Mutating an antibody against a UrcA family protein

The surface this antibody covers is mostly loop, bordered by a little strand and helix. It belongs to a UrcA family protein from an unclassified Phenylobacterium, and the binder is an Fv, a pair of heavy and light variable domains. Every structure and every change in binding described here is computed, not measured.

The target sequence: MRLAAALATGLMLSMFTAGSASAMEPVVAKLRAATEKKVKFVAAGTIFQSEGTQCVAAVPNYRTITLEACRQLSRRFGAIDSLGDARRSLSSEKLATCNGSRA

The starting design: VH: QVQLVQSGAEVKKPGSSVKVSCKASGGSISYHKVSWVRQAPGQGLEYLGEVLPYYNFANYNKKFKGRVTITADKSTSTAYMELSSLRSEDTAVYYCARDPYSYSYDNPGIAYWGQGTMVTVSS VL: DVVMTQSPLSLPVTLGQPASISCRSSQSLDADFGDDFLNWFQQRPGQSPRRLIYKASNRDSGVPDRFSGSGSGTDFTLKISRVEAEDVGVYYCMQVLQPPNTFGQGTKLEIK

Modelled complex:
């Protein structure tokens, strides 16, 4: 399933192979509720820039797609619909845990 | 080939501050987390904190209760650690260390270490 | 903070014999995608630490294959299949999942 998605986003693979020694695939958190203003927020050692229904980590790290990042984002922005990049995303089980831990 | 070169040994009095530098050669630090770790004589390793140079944003070990400040200067590829209100217990070797590539999901953690900087706090 | 507990803290070993070091974390180190964010370091006498293992079981470049890491969740092990004289030093585990990173206490490996 995710390999098929990666193939469908073949342009993203070319970003890792074709041009930039440090090219990074951004990580996107999709928010249930839109933010009113552009906000920078740090979650699990990653800086996200949040606007509308998206928080984008243009320079992600190994902690960016994690349950902990999701928990920190959800405490600030409310329910998280997804957290991932073109090849990987937080599992539905971990998303449910993330959103449930807000109480 | 990345090398981290730290500033030289320091002897300090209690109550003063120390600022240790860590210069990277062979590559930029912009996209690499830089960590600071210390080791008191005969003791284990203790993590102080880290900086994300792209954002110049730092995370700290709460044990140091705001006494530590970690920064980076991307233009000189140099990270800094400043420890204030020094006590004799702060006598240690201070290491900087860098991730191989912080933005890789496949290789987390610090792989490249500086030579260490001895800081002696004498009463 | 995640507490990392190593055992034993002192490990005398006869040359050529195996050695095993345990590391336990107070919280699961399972990151997404099947990885555990646990690293192992070696510090030889008078030297800076050197990373041996990342993600519990992956050897760093240049690390001899007599070193291996295993485990998952909260329980991890570093093994040396045949201890050599150059392996003398202190070994540390470190978790890298939850800020701040935290080290175990260290295990001092000595030759009998």
């Amino acid at each position: 399933m995710r390999l098929a998605a990666a193939l469908a986003t073949g342009l993203m693979l070319s970003m890792f192979t074709a041009g930039s020694a440090s090219a990074m695939e951004p990580v996107v958190a999709k928010l249930r509720a839109a933010t009113e203003k552009k906000v920078k927020f740090v979650a699990a050692g990653t800086i996200f820039q949040s606007e509308g229904t998206q928080c984008v980590a243009a320079v992600p790290n190994y902690r960016t797609i994690t349950l902990e990042a999701c928990r920190q984002l959800s405490r600030r922005f409310g329910a998280i619909d997804s957290l991932g990049d073109a090849r990987r995303s937080l599992s539905s089980e971990k998303l449910a845990t993330c959103n449930g831990s807000r109480a | 080939q990345v090398q981290l070169v730290q500033s030289g040994a320091e002897v300090k009095k209690p109550g003063s501050s120390v600022k240790v530098s860590c210069k990277a050669s062979g590559g930029s630090i912009s996209y690499h987390k830089v960590s600071w770790v210390r080791q008191a004589p005969g003791q284990g390793l203790e993590y102080l904190g880290e900086v994300l140079p792209y954002y110049n944003f730092a995370n700290y070990n709460k044990k140091f209760k705001g006494r530590v400040t970690i920064t980076a200067d991307k233009s000189t590829s140099t990270a800094y650690m400043e420890l204030s209100s020094l006590r004799s217990e702060d006598t240690a070797v201070y290491y900087c260390a860098r991730d191989p590539y912080s933005y890789s999901y496949d290789n987390p953690g610090i792989a490249y270490w500086g030579q260490g900087t001895m800081v002696t706090v004498s009463s | 903070d995640v507490v990392m507990t190593q055992s034993p803290l002192s490990l005398p070993v006869t040359l050529g014999q195996p050695a095993s070091i345990s590391c336990r974390s107070s919280q699961s180190l399972d990151a997404d995608f099947g990885d555990d964010f646990l690293n192992w370091f070696q510090q030889r006498p008078g030297q800076s630490p050197r990373r041996l293992i990342y993600k519990a079981s992956n050897r760093d470049s240049g690390v001899p294959d007599r070193f291996s890491g295993s485990g998952s969740g909260t329980d991890f092990t570093l093994k040396i299949s045949r201890v050599e004289a150059e392996d003398v030093g202190v070994y540390y585990c470190m978790q890298v999942l939850q800020p701040p990173n935290t080290f175990g206490q260290g295990t001092k490996l000595e030759i009998k």

Antibody residues carry H: for the heavy chain or L: for the light chain, and target residues have no prefix. Numbering runs sequentially along each chain. Each step mutates the binding loops (CDRs) of the working design, meaning the best design so far.

Q: Say we engineer L:V96I into the binder. Is the prediction a gain, a loss, or no real change?

A: A predicted gain. In CDR-L3, L:Val96 rests against Tyr62 and makes backbone hydrogen bonds to Tyr62 and Arg63. Isoleucine does the same, so the contacts alone don't explain the gain, though its extra carbon may fill the space beside the ring better. L:V96I joins the working design.

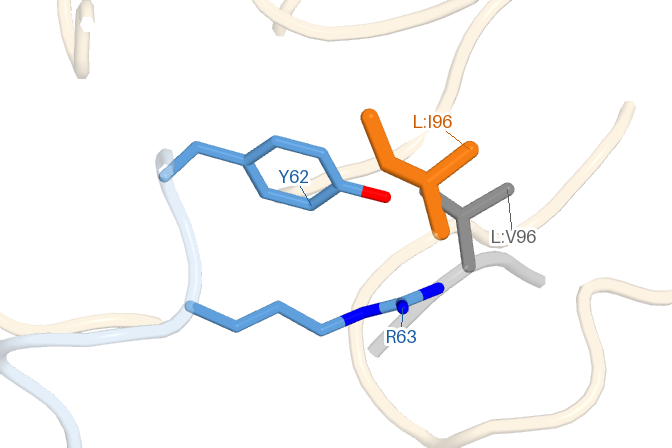
L:V96I beside Tyr62 and Arg63, with the old side chain gray, the new one orange and target residues blue. These views use one predicted model apiece and draw its polar contacts as dashes; some don't hold up in repeat predictions, and the text doesn't count them.

Q: True or false: L:L97F is predicted to outperform the working design.

A: False, it is expected to underperform. L:Leu97, also in CDR-L3, makes a backbone hydrogen bond to Arg63. With phenylalanine the complex has no reliable pose, so crowding by the ring is only a guess. Leucine stays.

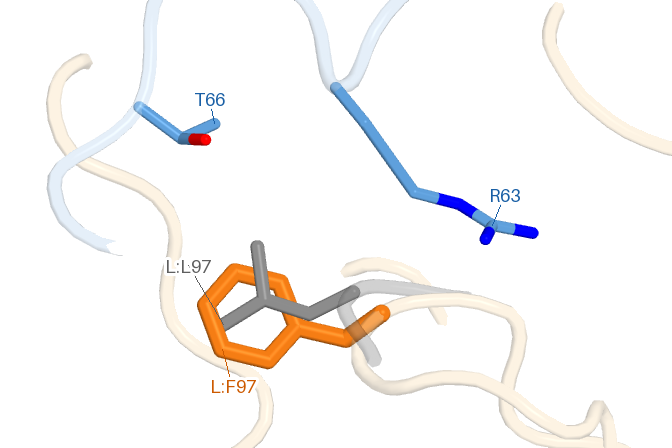
L:L97F with Arg63 and Thr66.

Q: Is H:S102W predicted to improve on the working design?

A: No, the two come out roughly equal. In CDR-H3, H:Ser102 only grazes Asn61 and Tyr62, and tryptophan only grazes Pro60. The big ring seems to find little to bury itself against, and it is not kept.

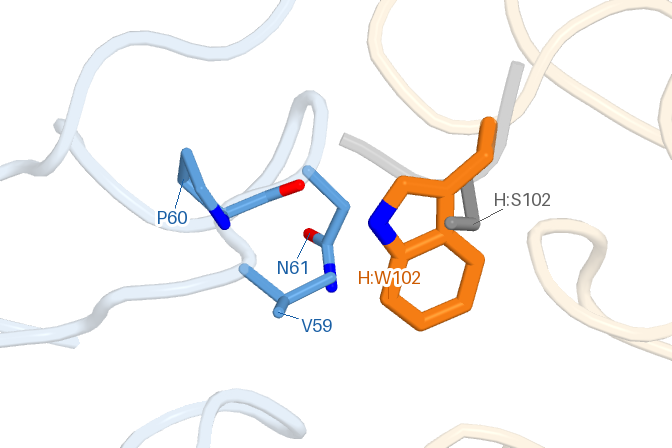
H:S102W with Val59, Pro60 and Asn61.

Q: Is the L:N101H version a better predicted binder than the working design?

A: No, it is modelled as a far poorer one. L:Asn101 in CDR-L3 hydrogen-bonds to Arg63, whereas the histidine variant cannot be placed with confidence. A compact amide is a good acceptor for arginine, and a bulkier ring may miss that geometry. Asparagine stays.

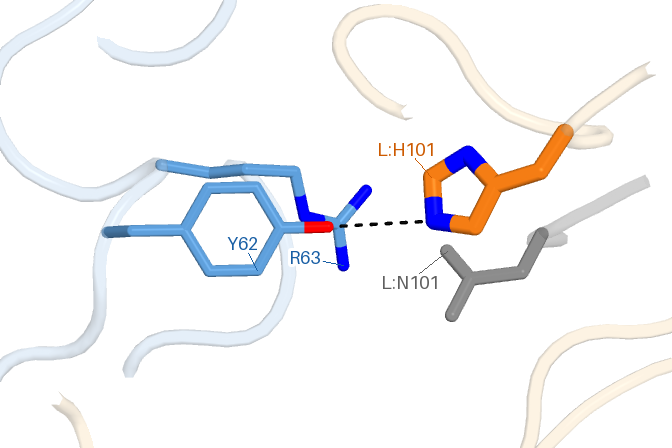
L:N101H with Tyr62 and Arg63.

Q: What happens to predicted binding with H:Y55F + L:I96W?

A: It likely goes down sharply. H:Tyr55 in CDR-H2 lies against Ile47 and Val59, while L:Ile96 holds Tyr62 and Arg63. The variant has no dependable pose and is dropped. Tryptophan may be too large, but the lost tyrosine hydroxyl could also matter.

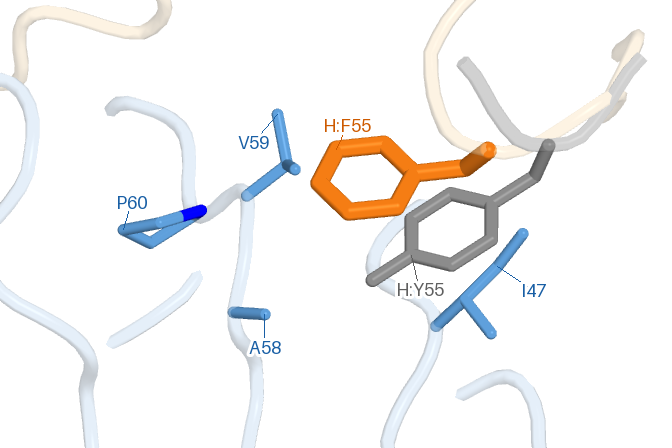
H:Y55F laid onto the earlier design's pose, with Ile47, Ala58, Val59 and Pro60.

Q: Is H:Y54F + H:F57R bad news for predicted binding?

A: Yes, the prediction is very bad news. In CDR-H2, H:Tyr54 covers Val59 and H:Phe57 covers Val42, and no convincing pose emerges once they change. A charged arginine is plausibly a poor partner for valine, although neither mutation is tested alone. Both are discarded.

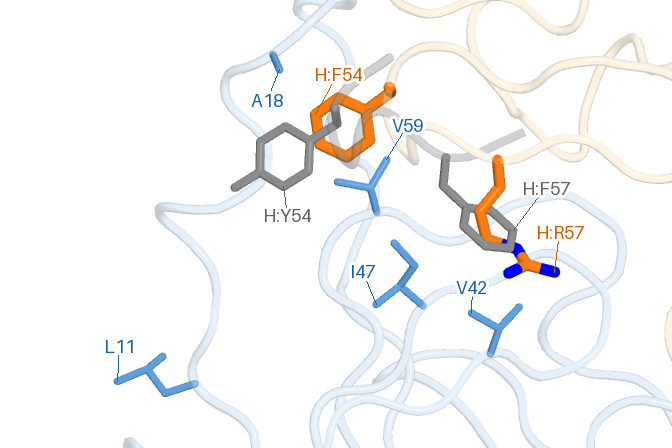
H:Y54F + H:F57R with target residues including Val42, Ile47 and Val59.

Q: Say we put H:Y54K into the binder. Do we expect a gain, a loss, or no real change?

A: A computed gain. The tyrosine leans on Val59, while the lysine finds no steady partner and the pose shifts. H:Phe57 picks up Ala44 and H:Tyr105 picks up Met24. Against that, H:Tyr55 leaves Val59, L:Phe33 leaves Ser89, and H:Lys33 comes near the like-charged Arg63. The benefit may lie in how the whole antibody settles, since no lysine contact explains it. H:Y54K is carried forward.

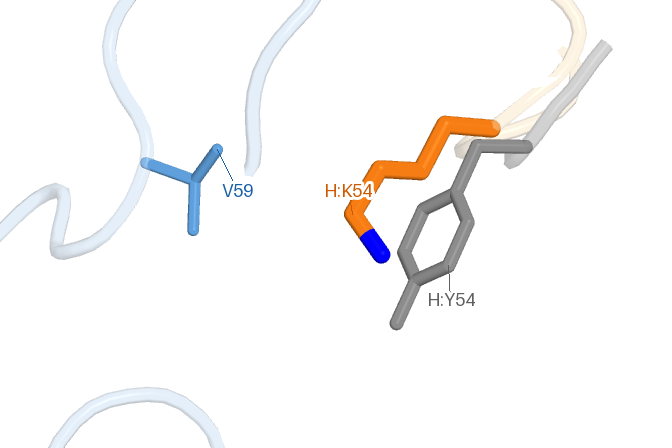
H:Y54K with Val59, the old binder laid onto the new pose.

Q: True or false: H:F57I + L:I96L is predicted to beat the working design.

A: False, it is expected to bind less well. H:Phe57 spans Val42, Ala44 and Gly45, and isoleucine trades Ala44 for Ile47. L:Leu96 keeps its predecessor's contacts and adds a backbone hydrogen bond to Tyr62. Elsewhere, L:Gln98 gains Glu68, L:Phe33 regains Ser89 and H:Tyr55 loses Thr46. These exchanges don't clearly explain the decline, and neither mutation is kept.

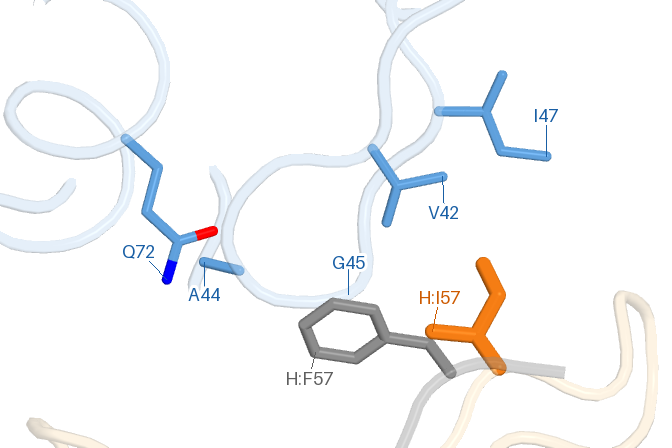
H:F57I with Val42, Ala44, Gly45, Ile47 and Gln72.

Q: Does H:S102H come out as a predicted improvement?

A: No, it is a computed step backward. Serine brushes Asn61 and Tyr62, and histidine brushes only Asn61. The cost may be indirect: H:Phe57 comes off Ala44 and Gly45, and H:Tyr55 swaps Thr46 for Val59, although L:Phe33 gains Ser89. Size alone is an unlikely cause, since tryptophan is tolerated in an earlier step. Serine stays.

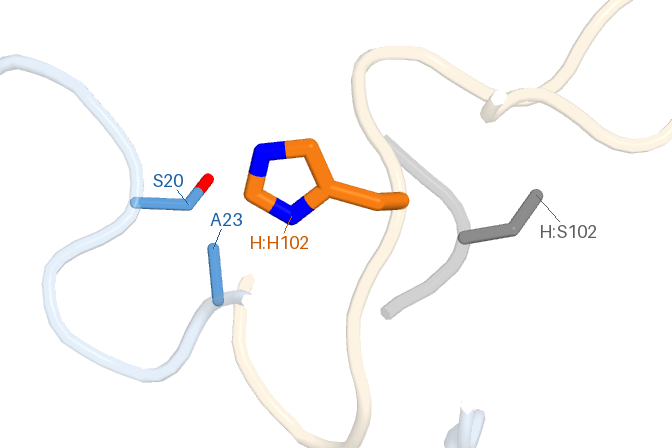
H:S102H with Ser20 and Ala23, the old binder laid onto the new pose.

Q: Is the H:Y55I + L:I96F version expected to be a better binder than the working design?

A: Yes, it is predicted to be far better. H:Tyr55 touches Thr46 and Ile47, whereas isoleucine sits on Gly45 and Ile47, a natural nonpolar match. L:Phe96 keeps the packing on Tyr62 and the backbone bond to Arg63, now setting ring against ring. L:Gln98 gains a hydrogen bond to Glu68, while H:Phe57 loses Ala44. Either mutation or both could be responsible, and both enter the working design.

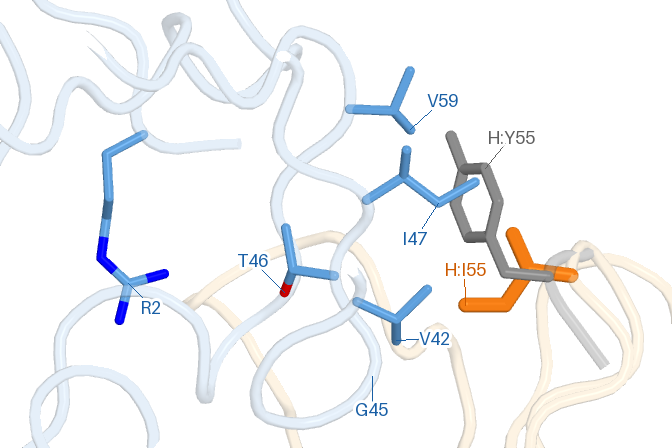
H:Y55I with target residues including Gly45, Thr46 and Ile47.

Q: What happens to modelled binding with H:F57W + L:F96E?

A: It likely falls a long way. H:Phe57 lies on Val42 and Gly45, L:Phe96 lies on Tyr62, and replacing them leaves no trustworthy pose. Burying a charge against Tyr62 could be costly even with Arg63 nearby, and tryptophan may fit poorly too. Both phenylalanines stay.

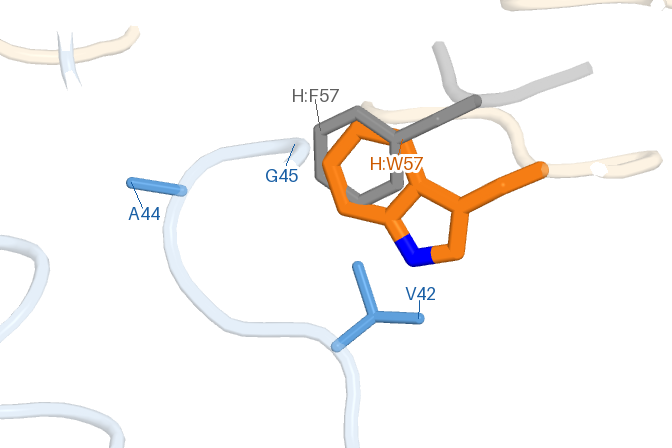
H:F57W with Val42, Ala44 and Gly45.

Q: Should we expect H:Y103L to be bad news for binding?

A: Yes, the predicted loss is large. H:Tyr103 in CDR-H3 covers Val59 and Asn61, while leucine covers Val59 and Met24. H:Tyr105 moves from Met24 to Asn61, H:Leu52 leaves Gly45, and the backbone hydrogen bond between H:Ser102 and Tyr62 disappears. The flat ring may help keep this loop aligned, and it is retained.

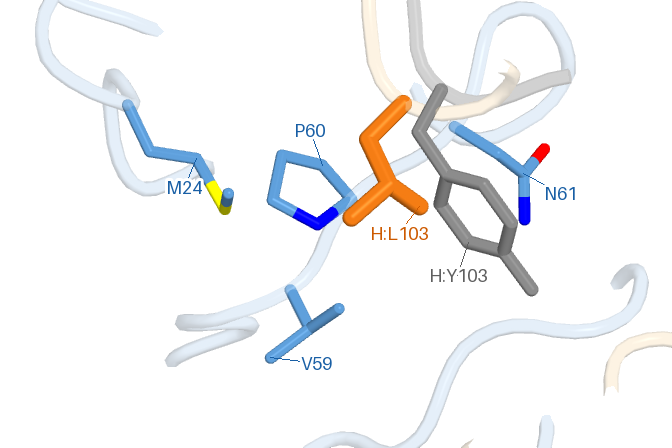
H:Y103L with Met24, Val59, Pro60 and Asn61.

Q: Say we introduce H:P108L. Is that a predicted gain, a loss, or no real change?

A: A large predicted loss. H:Pro108 in CDR-H3 nestles against Tyr62, and the leucine variant's placement is uncertain. Proline both stiffens a loop and stacks well on aromatic rings, so either role may be missed. Proline stays.

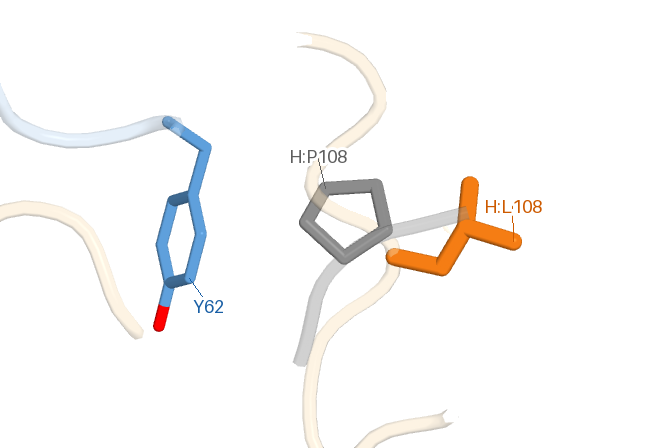
H:P108L laid onto the earlier design's pose, with Tyr62.

Q: True or false: H:G109A would outperform the working design in predicted binding.

A: False, it is expected to do far worse. H:Gly109 in CDR-H3 hardly reaches Tyr62, while alanine presses against it. New contacts appear, including a salt bridge from H:Asp106 to Arg88, but H:Ser102 again loses its backbone bond to Tyr62, H:Tyr105 leaves Met24 and L:Pro99 leaves Glu68. The added methyl may push the loop out of register. Glycine stays.

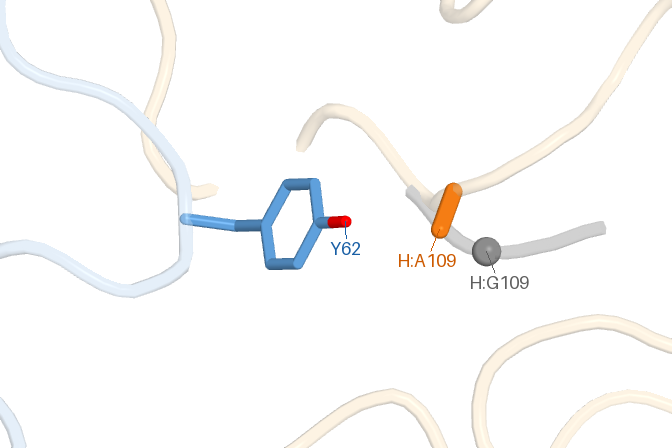
H:G109A with Tyr62.

Q: Is H:F57H + L:F96V predicted to be an improvement?

A: No, it is modelled as a big step backward. Histidine meets Val42 and Gly45 as phenylalanine does, but is more polar. L:Val96 keeps the backbone bond to Arg63 and loses the packing on Tyr62. Hydrogen bonds from H:Lys33 to Tyr62 and from L:Gln98 to Glu68 also go. Poorer nonpolar packing at either site could be the cause, and the pair is dropped.

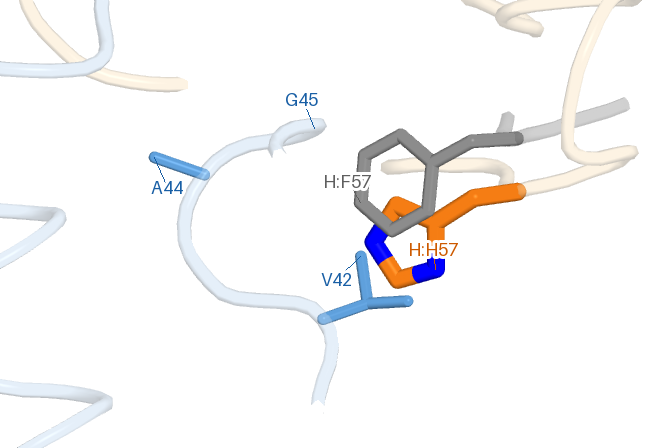
H:F57H with Val42, Ala44 and Gly45.

Q: Does H:S104I + L:P99K make a better predicted binder?

A: No, a much poorer one is predicted. H:Ser104 in CDR-H3 skims Met24 and Tyr62, and L:Pro99 in CDR-L3 rests on Arg63 and Glu68. The variant finds no clear pose. Lysine might repel Arg63 or loosen the loop, though the bulkier isoleucine could share the blame. Neither is kept.

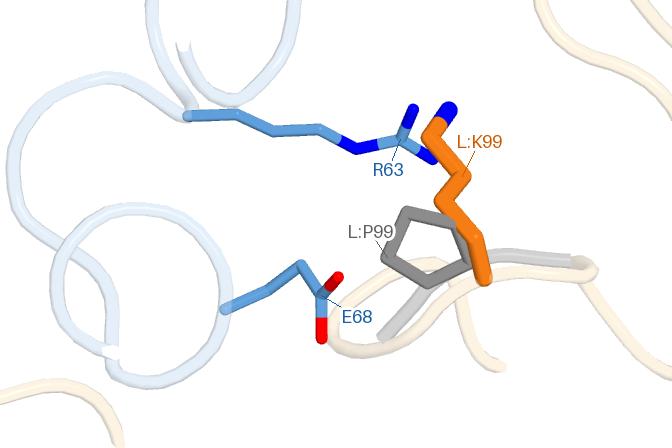
L:P99K laid onto the earlier design's pose, with Arg63 and Glu68.

Q: What happens to computed binding with H:E50F?

A: It likely drops steeply. H:Glu50 in CDR-H2 forms a salt bridge with Arg63, and phenylalanine yields no reliable complex. Removing the acid presumably leaves Arg63 uncompensated beside the positive H:Lys33. Glutamate stays.

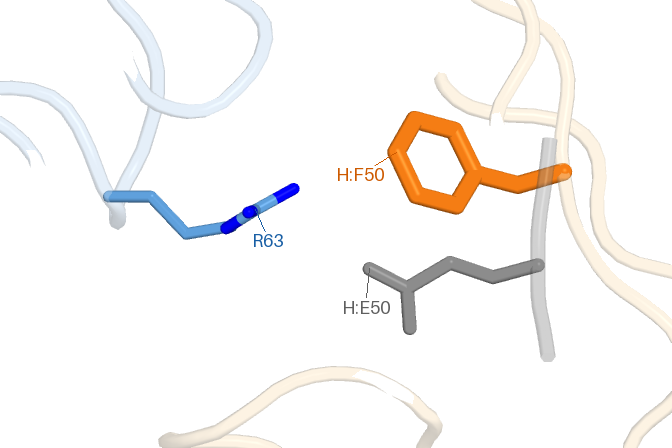
H:E50F with Arg63.

Q: Is L:D30W + L:N101Y bad news for modelled binding?

A: Yes, it is predicted to be far worse. L:Asp30 in CDR-L1 makes a backbone hydrogen bond to Lys94, and L:Asn101 bonds to Arg63. With large aromatics replacing these small polar residues, the pose is unresolved. Either could disturb the fit around a positive side chain, and both are discarded.

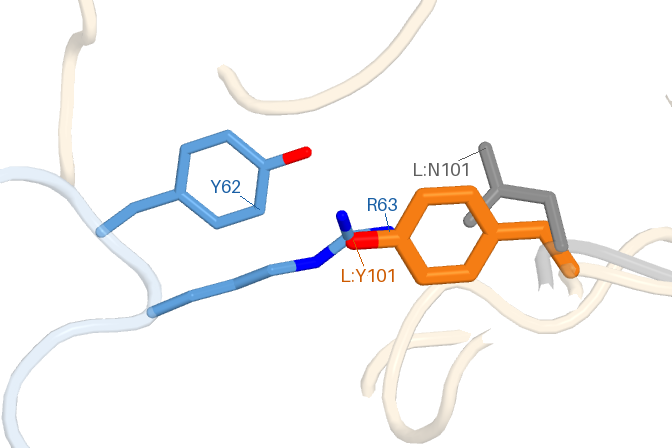
L:N101Y laid onto the earlier design's pose, with Tyr62 and Arg63.

The best design overall is the start plus H:Y54K + H:Y55I + L:V96F. It is predicted to bind far better than the starting design, with moderate confidence in the modelled interface.

The final design: VH: QVQLVQSGAEVKKPGSSVKVSCKASGGSISYHKVSWVRQAPGQGLEYLGEVLPKINFANYNKKFKGRVTITADKSTSTAYMELSSLRSEDTAVYYCARDPYSYSYDNPGIAYWGQGTMVTVSS VL: DVVMTQSPLSLPVTLGQPASISCRSSQSLDADFGDDFLNWFQQRPGQSPRRLIYKASNRDSGVPDRFSGSGSGTDFTLKISRVEAEDVGVYYCMQFLQPPNTFGQGTKLEIK

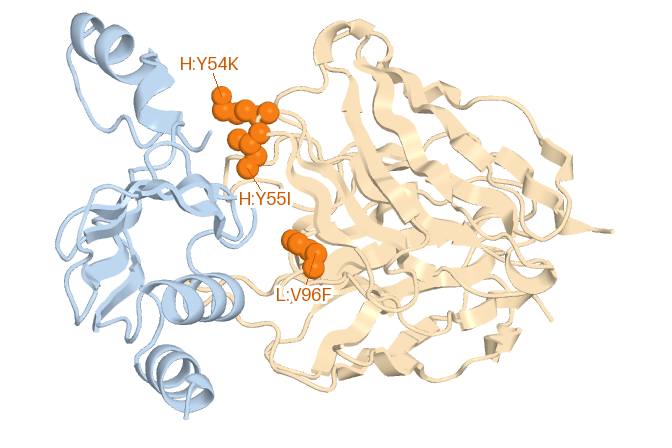
The whole final complex, target pale blue and binder pale orange, with side chains that differ from the start as orange spheres.

So what does this target want? The predictions favor a binder built around Tyr62 and Arg63. Tyr62 suits a cradle of rings, supplied by H:Tyr105, H:Pro108, L:Phe37 and L:Phe96, along with a backbone hydrogen bond from H:Ser102. Tyrosine at H:103 and glycine at H:109 appear to support that bond. Arg63 suits an acid at H:50 and a small amide at L:101, with L:Pro99 alongside.

Around that core, the predictions favor nonpolar side chains, H:Ile55 and H:Phe57, over Val42, Gly45 and Ile47, though the evidence there comes only from paired mutations. They prefer lysine to tyrosine at H:54, where it reaches Val59 in the final model. At the polar edge, L:Asp32 pairs with Lys94 and L:Gln98 with Glu68, but neither is tested by mutation.

The predictions argue against replacing Arg63's polar partners, enlarging H:Pro108 or H:Gly109, swapping L:Leu97 for phenylalanine and, more tentatively, putting charge at H:57 or L:96. They also suggest that new contacts elsewhere are a poor trade for the backbone bond to Tyr62.